Biochemist: A lone tryptophan sits on a strand at this site, beside a helical face rich in acidic residues. The target is an ABM domain-containing protein: MPIARYWVVKTGGNEVTEDMVNVWKENFLDYAMQNGCLRGALVADDERIIAVSMWPDMAALEAVVESDHYSVIGEAVGASWGAGGIDLSEDIEFVCNGDVLAMMVPGGM

The starting binder is a nanobody, numbered sequentially rather than by an antibody scheme: QVQLVESGGALVQPGGSLRLSCAASGFTINDYASRWYRQAPGKEREWVAGMSAISRDPSYEDSVKGRFTISRDDARNTVYLQMNSLKPEDTAVYYCNVRNFFEYWGQGTQVTVSS

Backbone model:
Amino acid sequence: MPIARYWVVKTGGNEVTEDMVNVWKENFLDYAMQNGCLRGALVADDERIIAVSMWPDMAALEAVVESDHYSVIGEAVGASWGAGGIDLSEDIEFVCNGDVLAMMVPGGM
Amino acid sequence: QVQLVESGGALVQPGGSLRLSCAASGFTINDYASRWYRQAPGKEREWVAGMSAISRDPSYEDSVKGRFTISRDDARNTVYLQMNSLKPEDTAVYYCNVRNFFEYWGQGTQVTVSS
């Protein structure tokens, strides 16, 4: 069963910059897509940034988040977002990993 | 702010039991892989036991299988290592480690098994 991961971060009123988006995309999303991630998105409003990713199963997700490279990604993203006023060690509101119970694909329902 | 603090290390006789605790503060451990390492004098730090980040699947180094049990209490934000049938070769400083995007280490707790 596919897994959706939501990584929810408070902005604290700080602007989400193009650099922050690019660093997340070029470090995390590129790596994830090479390692079994099905799709991902980074979304934001005034209060939160949400990193969304979808995985074929829990094993694929765990292989990425437990990898040594994931910590390297954490350093890169943490530095970029920290320069923008978002401290990932303190500003993560929650992380959710859940079974995808319903989904529509293009050309379907 | 962010801390891991191990406790429960003691001097015990061979065949005894200890339970180590690793309490996290400043963050929640619910999305972290949890691990115990140990380091004996003059040796490199070695992995002892682990629990996967999300599925919570335990795994163990061969020499401790059947004797040690890793567990976790999310409500207390704490990782445990139950150590039974202790042997002198289990003597070491035991370190708690948690990892996902960030990695944190505790300061270590001394376990001494002496006849």

How do they meet?

Structural biologist: Every structure and outcome here is computed, and no affinity is measured. In CDR3, binder F101 lies among target W7, Y70, I73, G74, V77 and L88, with binder F102 against L88 and S89. CDR2 hydrogen-bonds to target E62 and E66, while its I54 rests on M58, L61, E62 and N97. Binder D31 in CDR1 forms a salt bridge with target R5, as binder R99 does with D68. Each mutant is compared with the template, the best design so far.

Biochemist: What does D31G+I54L+D57T do?

Structural biologist: It is predicted to bind far worse, with no reliable pose. Glycine cannot replace the salt bridge from binder D31 to target R5, and leucine reshapes the hydrophobic contact at 54, so either could matter. Binder D57 has no steady contact to lose.

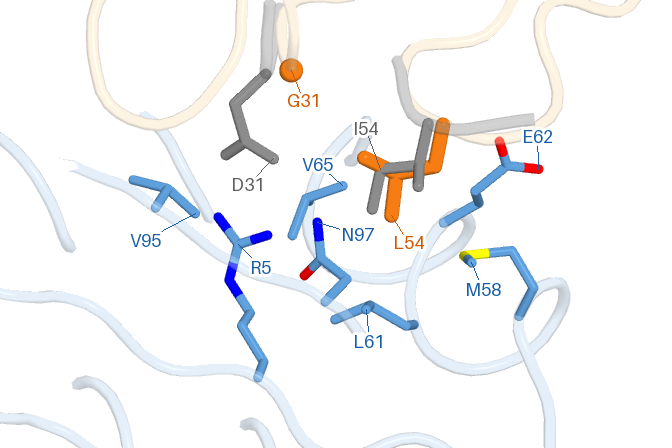
I54L and D31G near target R5, M58, L61 and V95, with old side chains gray, new ones orange and target residues blue. Throughout, dashed lines are the polar contacts of just the one model drawn; the text counts only contacts that most of the models share.

Biochemist: And N30D+R56G+N100G?

Structural biologist: Predicted binding is stronger, and this becomes the template. Binder positions 30 and 56 give up only glancing contacts, while G100 keeps the backbone hydrogen bond to target S71. Binder F102 gains target G74, though D31 loses its bond to N97. Glycine may let CDR3 settle closer, but the edits share the credit.

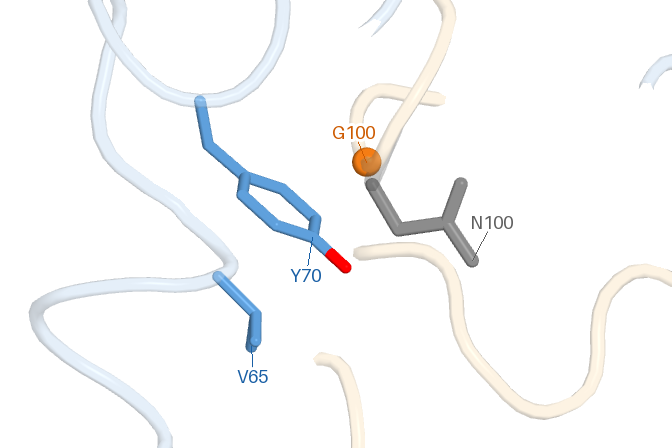
N100G beside target V65 and Y70.

Biochemist: What about D31G+I54L+D57T on this template?

Structural biologist: Again it is expected to be a much weaker binder, now with a pose to inspect. G31 loses target R5 and V95, L54 trades N97 for V65, and T57 makes no steady contact. Binder F102 also leaves G74. The missing charge pair is a plausible cause.

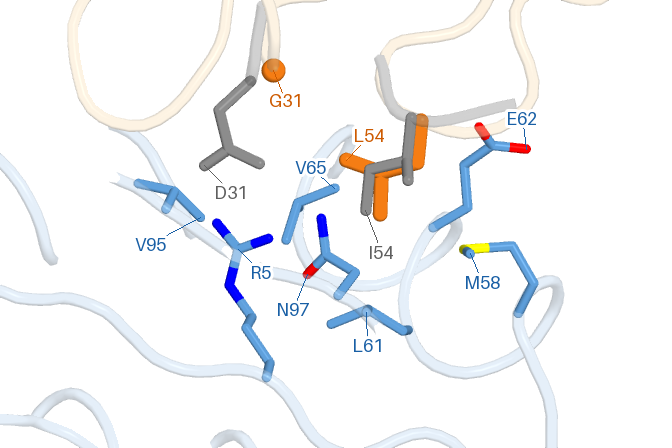
I54L and D31G with target R5, V65, V95 and N97.

Biochemist: How does I54L+F102L fare?

Structural biologist: It is predicted to bind worse. L54 loses target N97 and the backbone bond to E62, and L102 retains only L88. Neighbouring CDR2 and CDR1 contacts with target E62 and E66 also thin out. Leucine stays hydrophobic, but its shape apparently fits less well in at least one place.

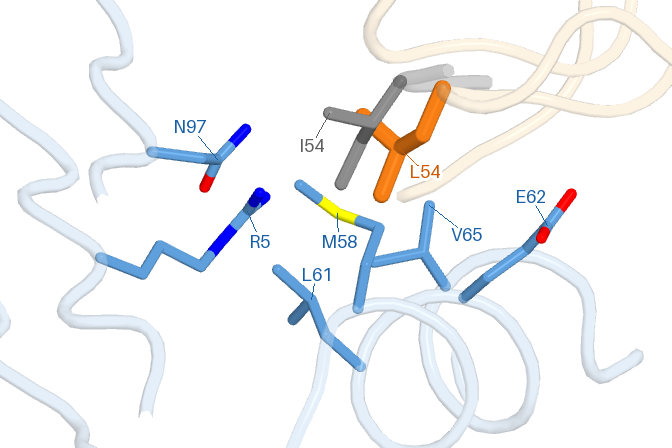
I54L among target M58, L61, E62 and N97.

Biochemist: What happens with D31M+S52N+S55N?

Structural biologist: The combination is predicted to be very harmful, and its pose is uncertain. Methionine has no charge for target R5, and asparagine may be too long to copy the hydrogen bond from binder S55 to target E62.

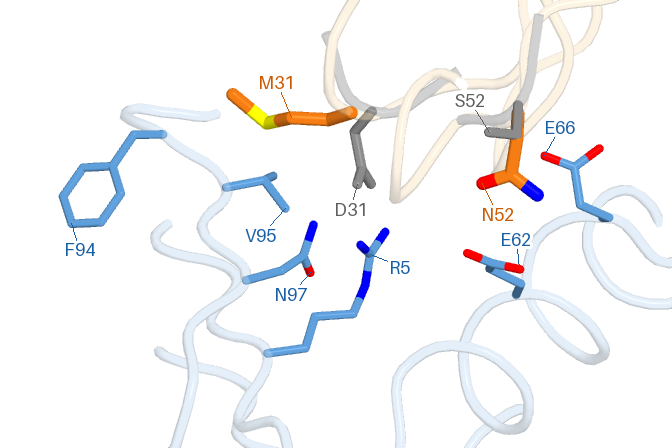
D31M and S52N near target R5, E62 and E66.

Biochemist: And I54V+F102Y?

Structural biologist: Predicted binding is weaker. The shorter V54 no longer reaches target L61, Y102 loses G74, and binder F101 slips off I73. Both hydrophobic patches seem less snugly filled.

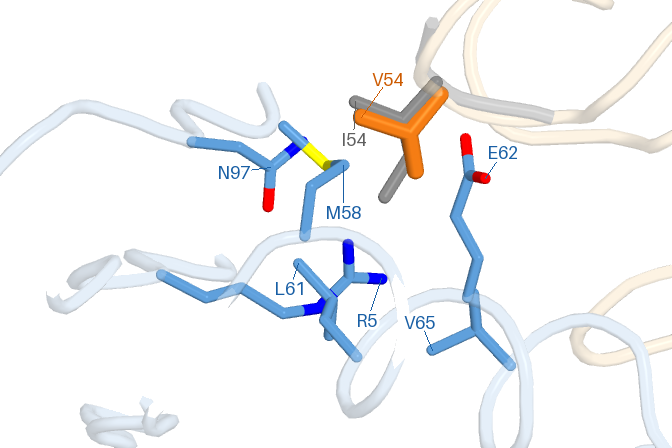
I54V beside target M58, L61 and N97.

Biochemist: What of G26L+G100A+F102Y?

Structural biologist: It is predicted to bind much more weakly, with no dependable placement. Binder G26 skims target S89 and E90, and G100 bonds to S71. Side chains there might crowd the target or restrict the loops, and the tyrosine could contribute too.

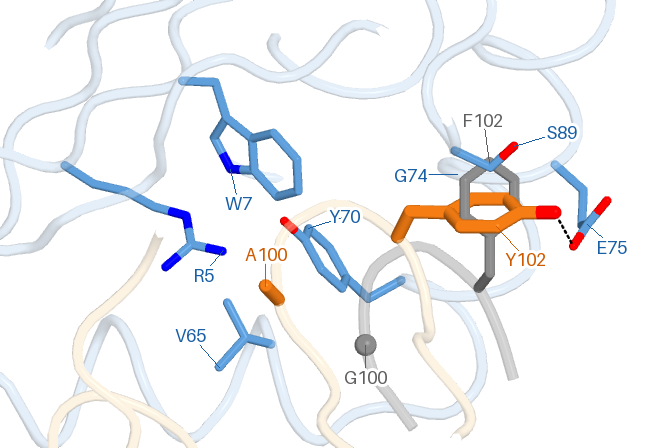
F102Y and G100A near target W7, Y70, G74 and S89.

Biochemist: How about A33M+S52R+F102S?

Structural biologist: Together they are predicted to be harmless, with no real gain, so the template stays. M33 still lies against target E66, and R52 turns marginal contacts into salt bridges with E62 and E66. S102 abandons target G74, L88 and S89. The new charge pairing may offset the lost ring.

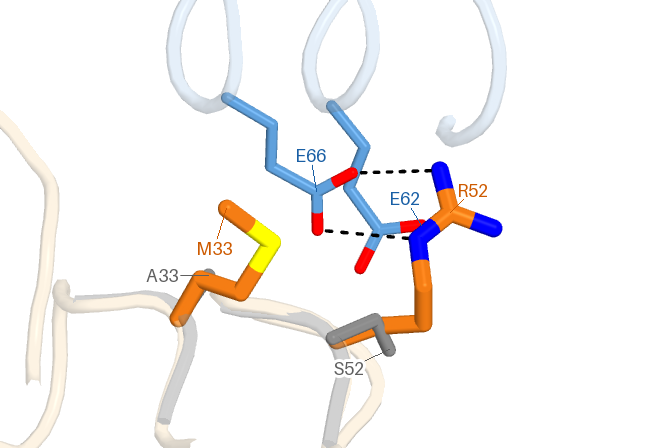
S52R and A33M facing target E62 and E66.

Biochemist: What does D31W+A53Y+S55K give?

Structural biologist: A far weaker binder is expected, and no convincing pose emerges. Target R5 loses its acidic partner, while long or bulky side chains replace the small binder residues nestled against target E66 and E62. Crowding is a reasonable guess.

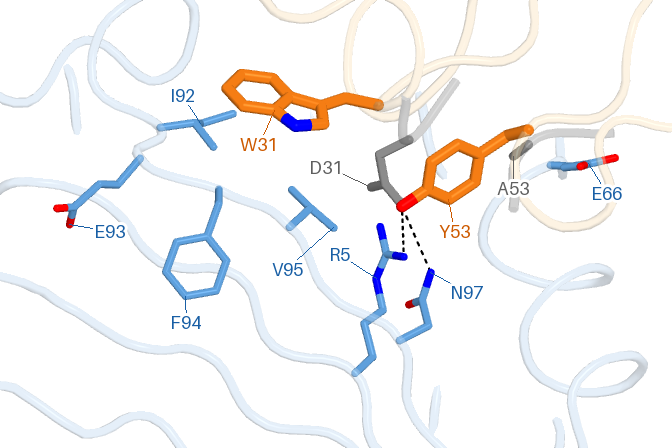
D31W and A53Y near target R5, E66 and V95.

Biochemist: And A33L+R99K?

Structural biologist: This mutant is predicted to bind more tightly and becomes the template. L33 offers target E66 more hydrocarbon than alanine does. K99 preserves the salt bridge to target D68 and also lies against it. The partners are unchanged, so a closer fit is only an inference.

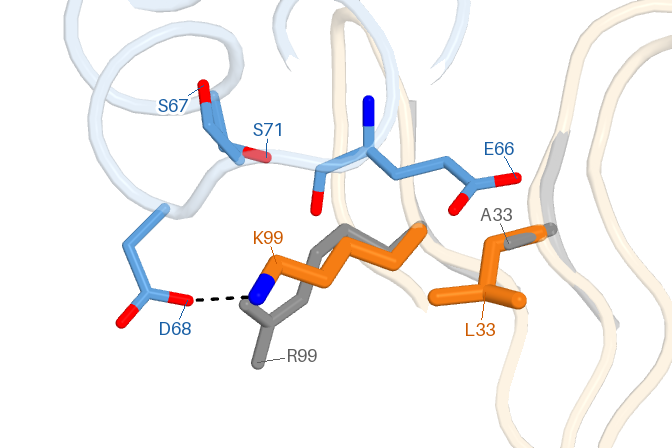
R99K and A33L by target E66, S67, D68 and S71.

Biochemist: What about G26N+F101M+F102P?

Structural biologist: Predicted binding is far weaker, without a trustworthy pose. Both CDR3 phenylalanines go, removing the rings that cover target W7, Y70 and L88, and proline constrains the backbone. The effect of N26 cannot be separated.

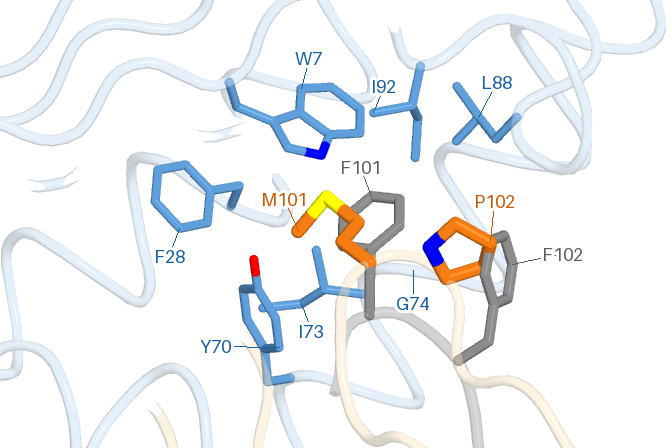
F101M and F102P near target W7, Y70 and L88.

Biochemist: How does T28S+D57T+P58L compare?

Structural biologist: It is predicted to bind better, and all its edits carry forward. Binder S28 just brushes target S89, while binder positions 57 and 58 make no steady contact before or after. Binder I54 gains target V65, perhaps through a shift in CDR2, but the contacts explain little. D57T is evidently tolerable here, pointing suspicion at its earlier companions, D31G and I54L.

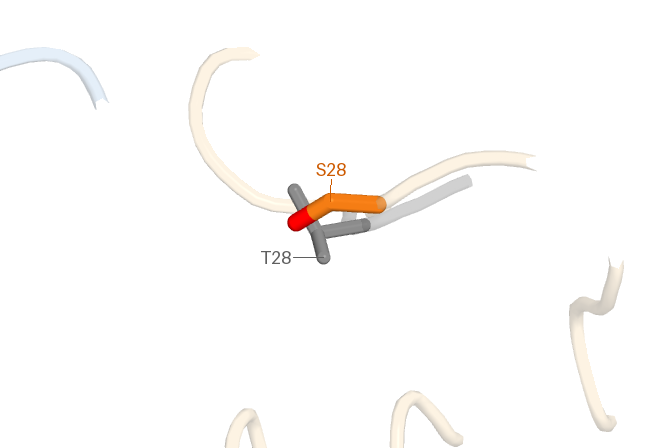
T28S, with no target residue near enough to draw.

Biochemist: And F27H+I54F+G100S?

Structural biologist: It is predicted to bind far worse. H27 swaps packing on target S89 for a hydrogen bond to its backbone, F54 loses N97, and S100 keeps S71. Binder Q1 and K99 find new hydrogen bonds, but D31 leaves target R5 and V95, and S52 loses its bond to E62. The larger ring at 54 may displace the binder.

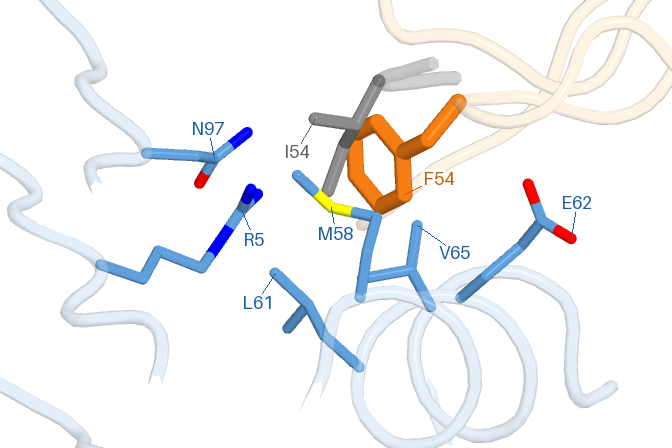
I54F among target R5, M58, L61, V65 and N97.

Biochemist: What does F27I+I54Y do?

Structural biologist: The pair is predicted to be very harmful. I27 loses target S89. Y54 hydrogen-bonds to target R5 and N97 but gives up L61 and V65, and binder D31 loses its salt bridge. Tyrosine may compete for R5, and new polar contacts from binder S52 and K99 seemingly cannot compensate.

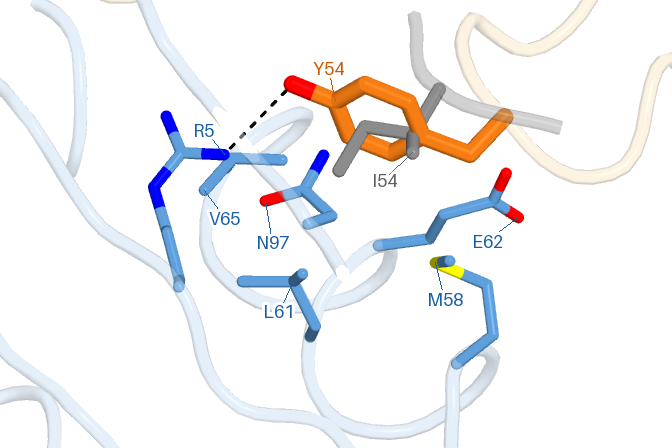
I54Y near target R5, L61, V65 and N97.

Biochemist: What about G56T+F101P+Y104R?

Structural biologist: It is expected to be a much weaker binder. T56 has no steady contact, and R104 gains a salt bridge to target E75. P101, however, keeps only target Y70, losing W7, G74, V77 and L88. A surface charge pair probably cannot repay that emptied pocket.

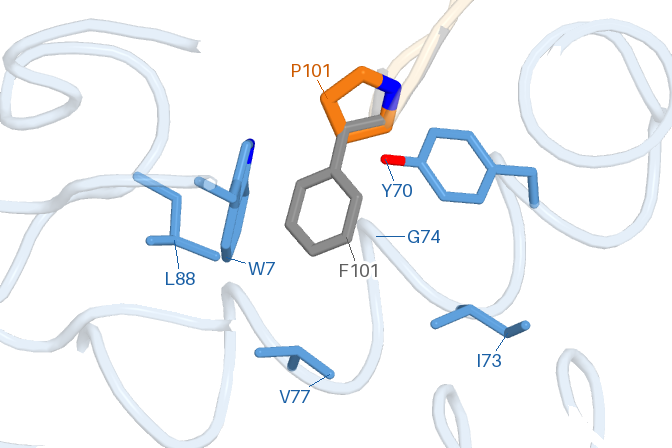
F101P with target W7, Y70, V77 and L88.

Biochemist: And S28V+K99S+F101R?

Structural biologist: Predicted binding is much weaker. V28 loses a faint touch on target S89, S99 loses the D68 salt bridge, and binder G100 lets go of S71. R101 still meets target W7 and Y70, but brings positive charge close to R5, where repulsion is likely.

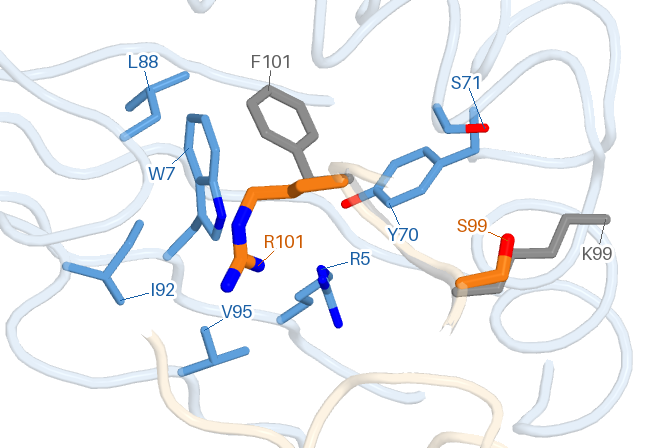
F101R and K99S near target R5, W7, Y70 and S71.

Biochemist: How does G100T+F101L fare?

Structural biologist: It is predicted to bind far more weakly. T100 loses the backbone bond to target S71, and L101 holds W7, Y70 and G74 but misses V77 and L88. Binder K99 gains contacts, while D31 parts from target R5 and V95. Leucine may underfill the pocket, and branched threonine may distort the loop.

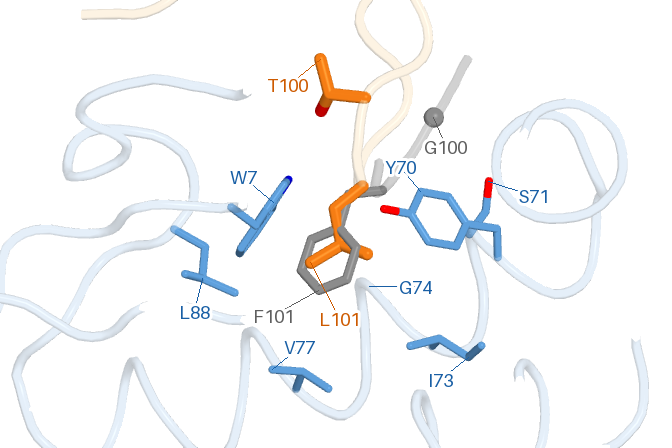
F101L and G100T among target W7, Y70, S71, V77 and L88.

Biochemist: What happens with S52D+F102V+Y104F?

Structural biologist: It is predicted to bind far worse, and the pose is unresolved. Aspartate puts negative charge where binder S52 hydrogen-bonds to target E62, the opposite of the arginine tolerated earlier. Valine also shrinks the side chain spanning target G74, E75, L88 and S89, while binder Y104 has little contact to lose.

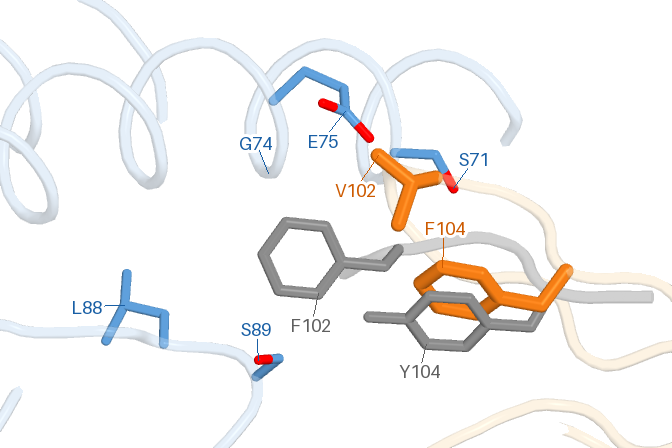
F102V and Y104F, laid onto the template's pose, near target G74, E75, L88 and S89.

Biochemist: Which design comes out best?

Structural biologist: The one carrying T28S+N30D+A33L+R56G+D57T+P58L+R99K+N100G. It has a confident modelled interface and is predicted to bind far better than the start: QVQLVESGGALVQPGGSLRLSCAASGFSIDDYLSRWYRQAPGKEREWVAGMSAISGTLSYEDSVKGRFTISRDDARNTVYLQMNSLKPEDTAVYYCNVKGFFEYWGQGTQVTVSS

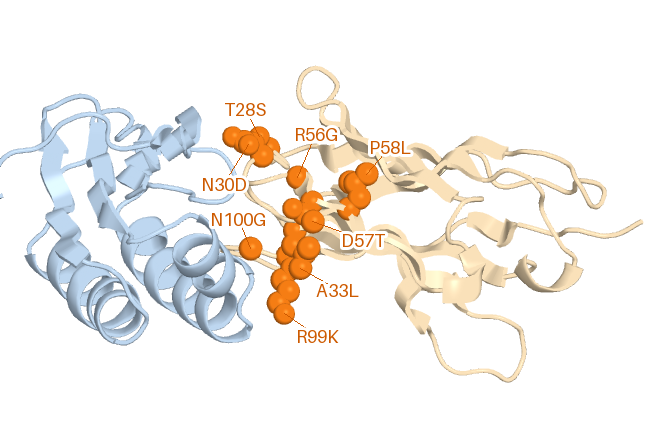
The whole final complex, target pale blue and binder pale orange, with side chains that differ from the start as orange spheres.

Biochemist: So what does this target want?

Structural biologist: The edits come in groups, so each preference is an inference. The predictions favor phenylalanine at binder 101, filling the pocket by target W7 and Y70, and isoleucine at 54, against target M58, L61 and V65. They favor aspartate at 31 for target R5, lysine at 99 for target D68, and leucine at 33 against target E66. Small binder residues at 53 and 55 suit the backbone bonds to those helical glutamates, E66 and E62, and glycine at 100 suits the approach to target S71. Phenylalanine is preferred at 102, though its loss is tolerated alongside M33 and R52.

The predictions argue against removing the acid at binder 31, reshaping 54, shrinking or charging 101, and placing an acid at 52. Extra surface hydrogen bonds and salt bridges are not expected to make up for losing the core contacts.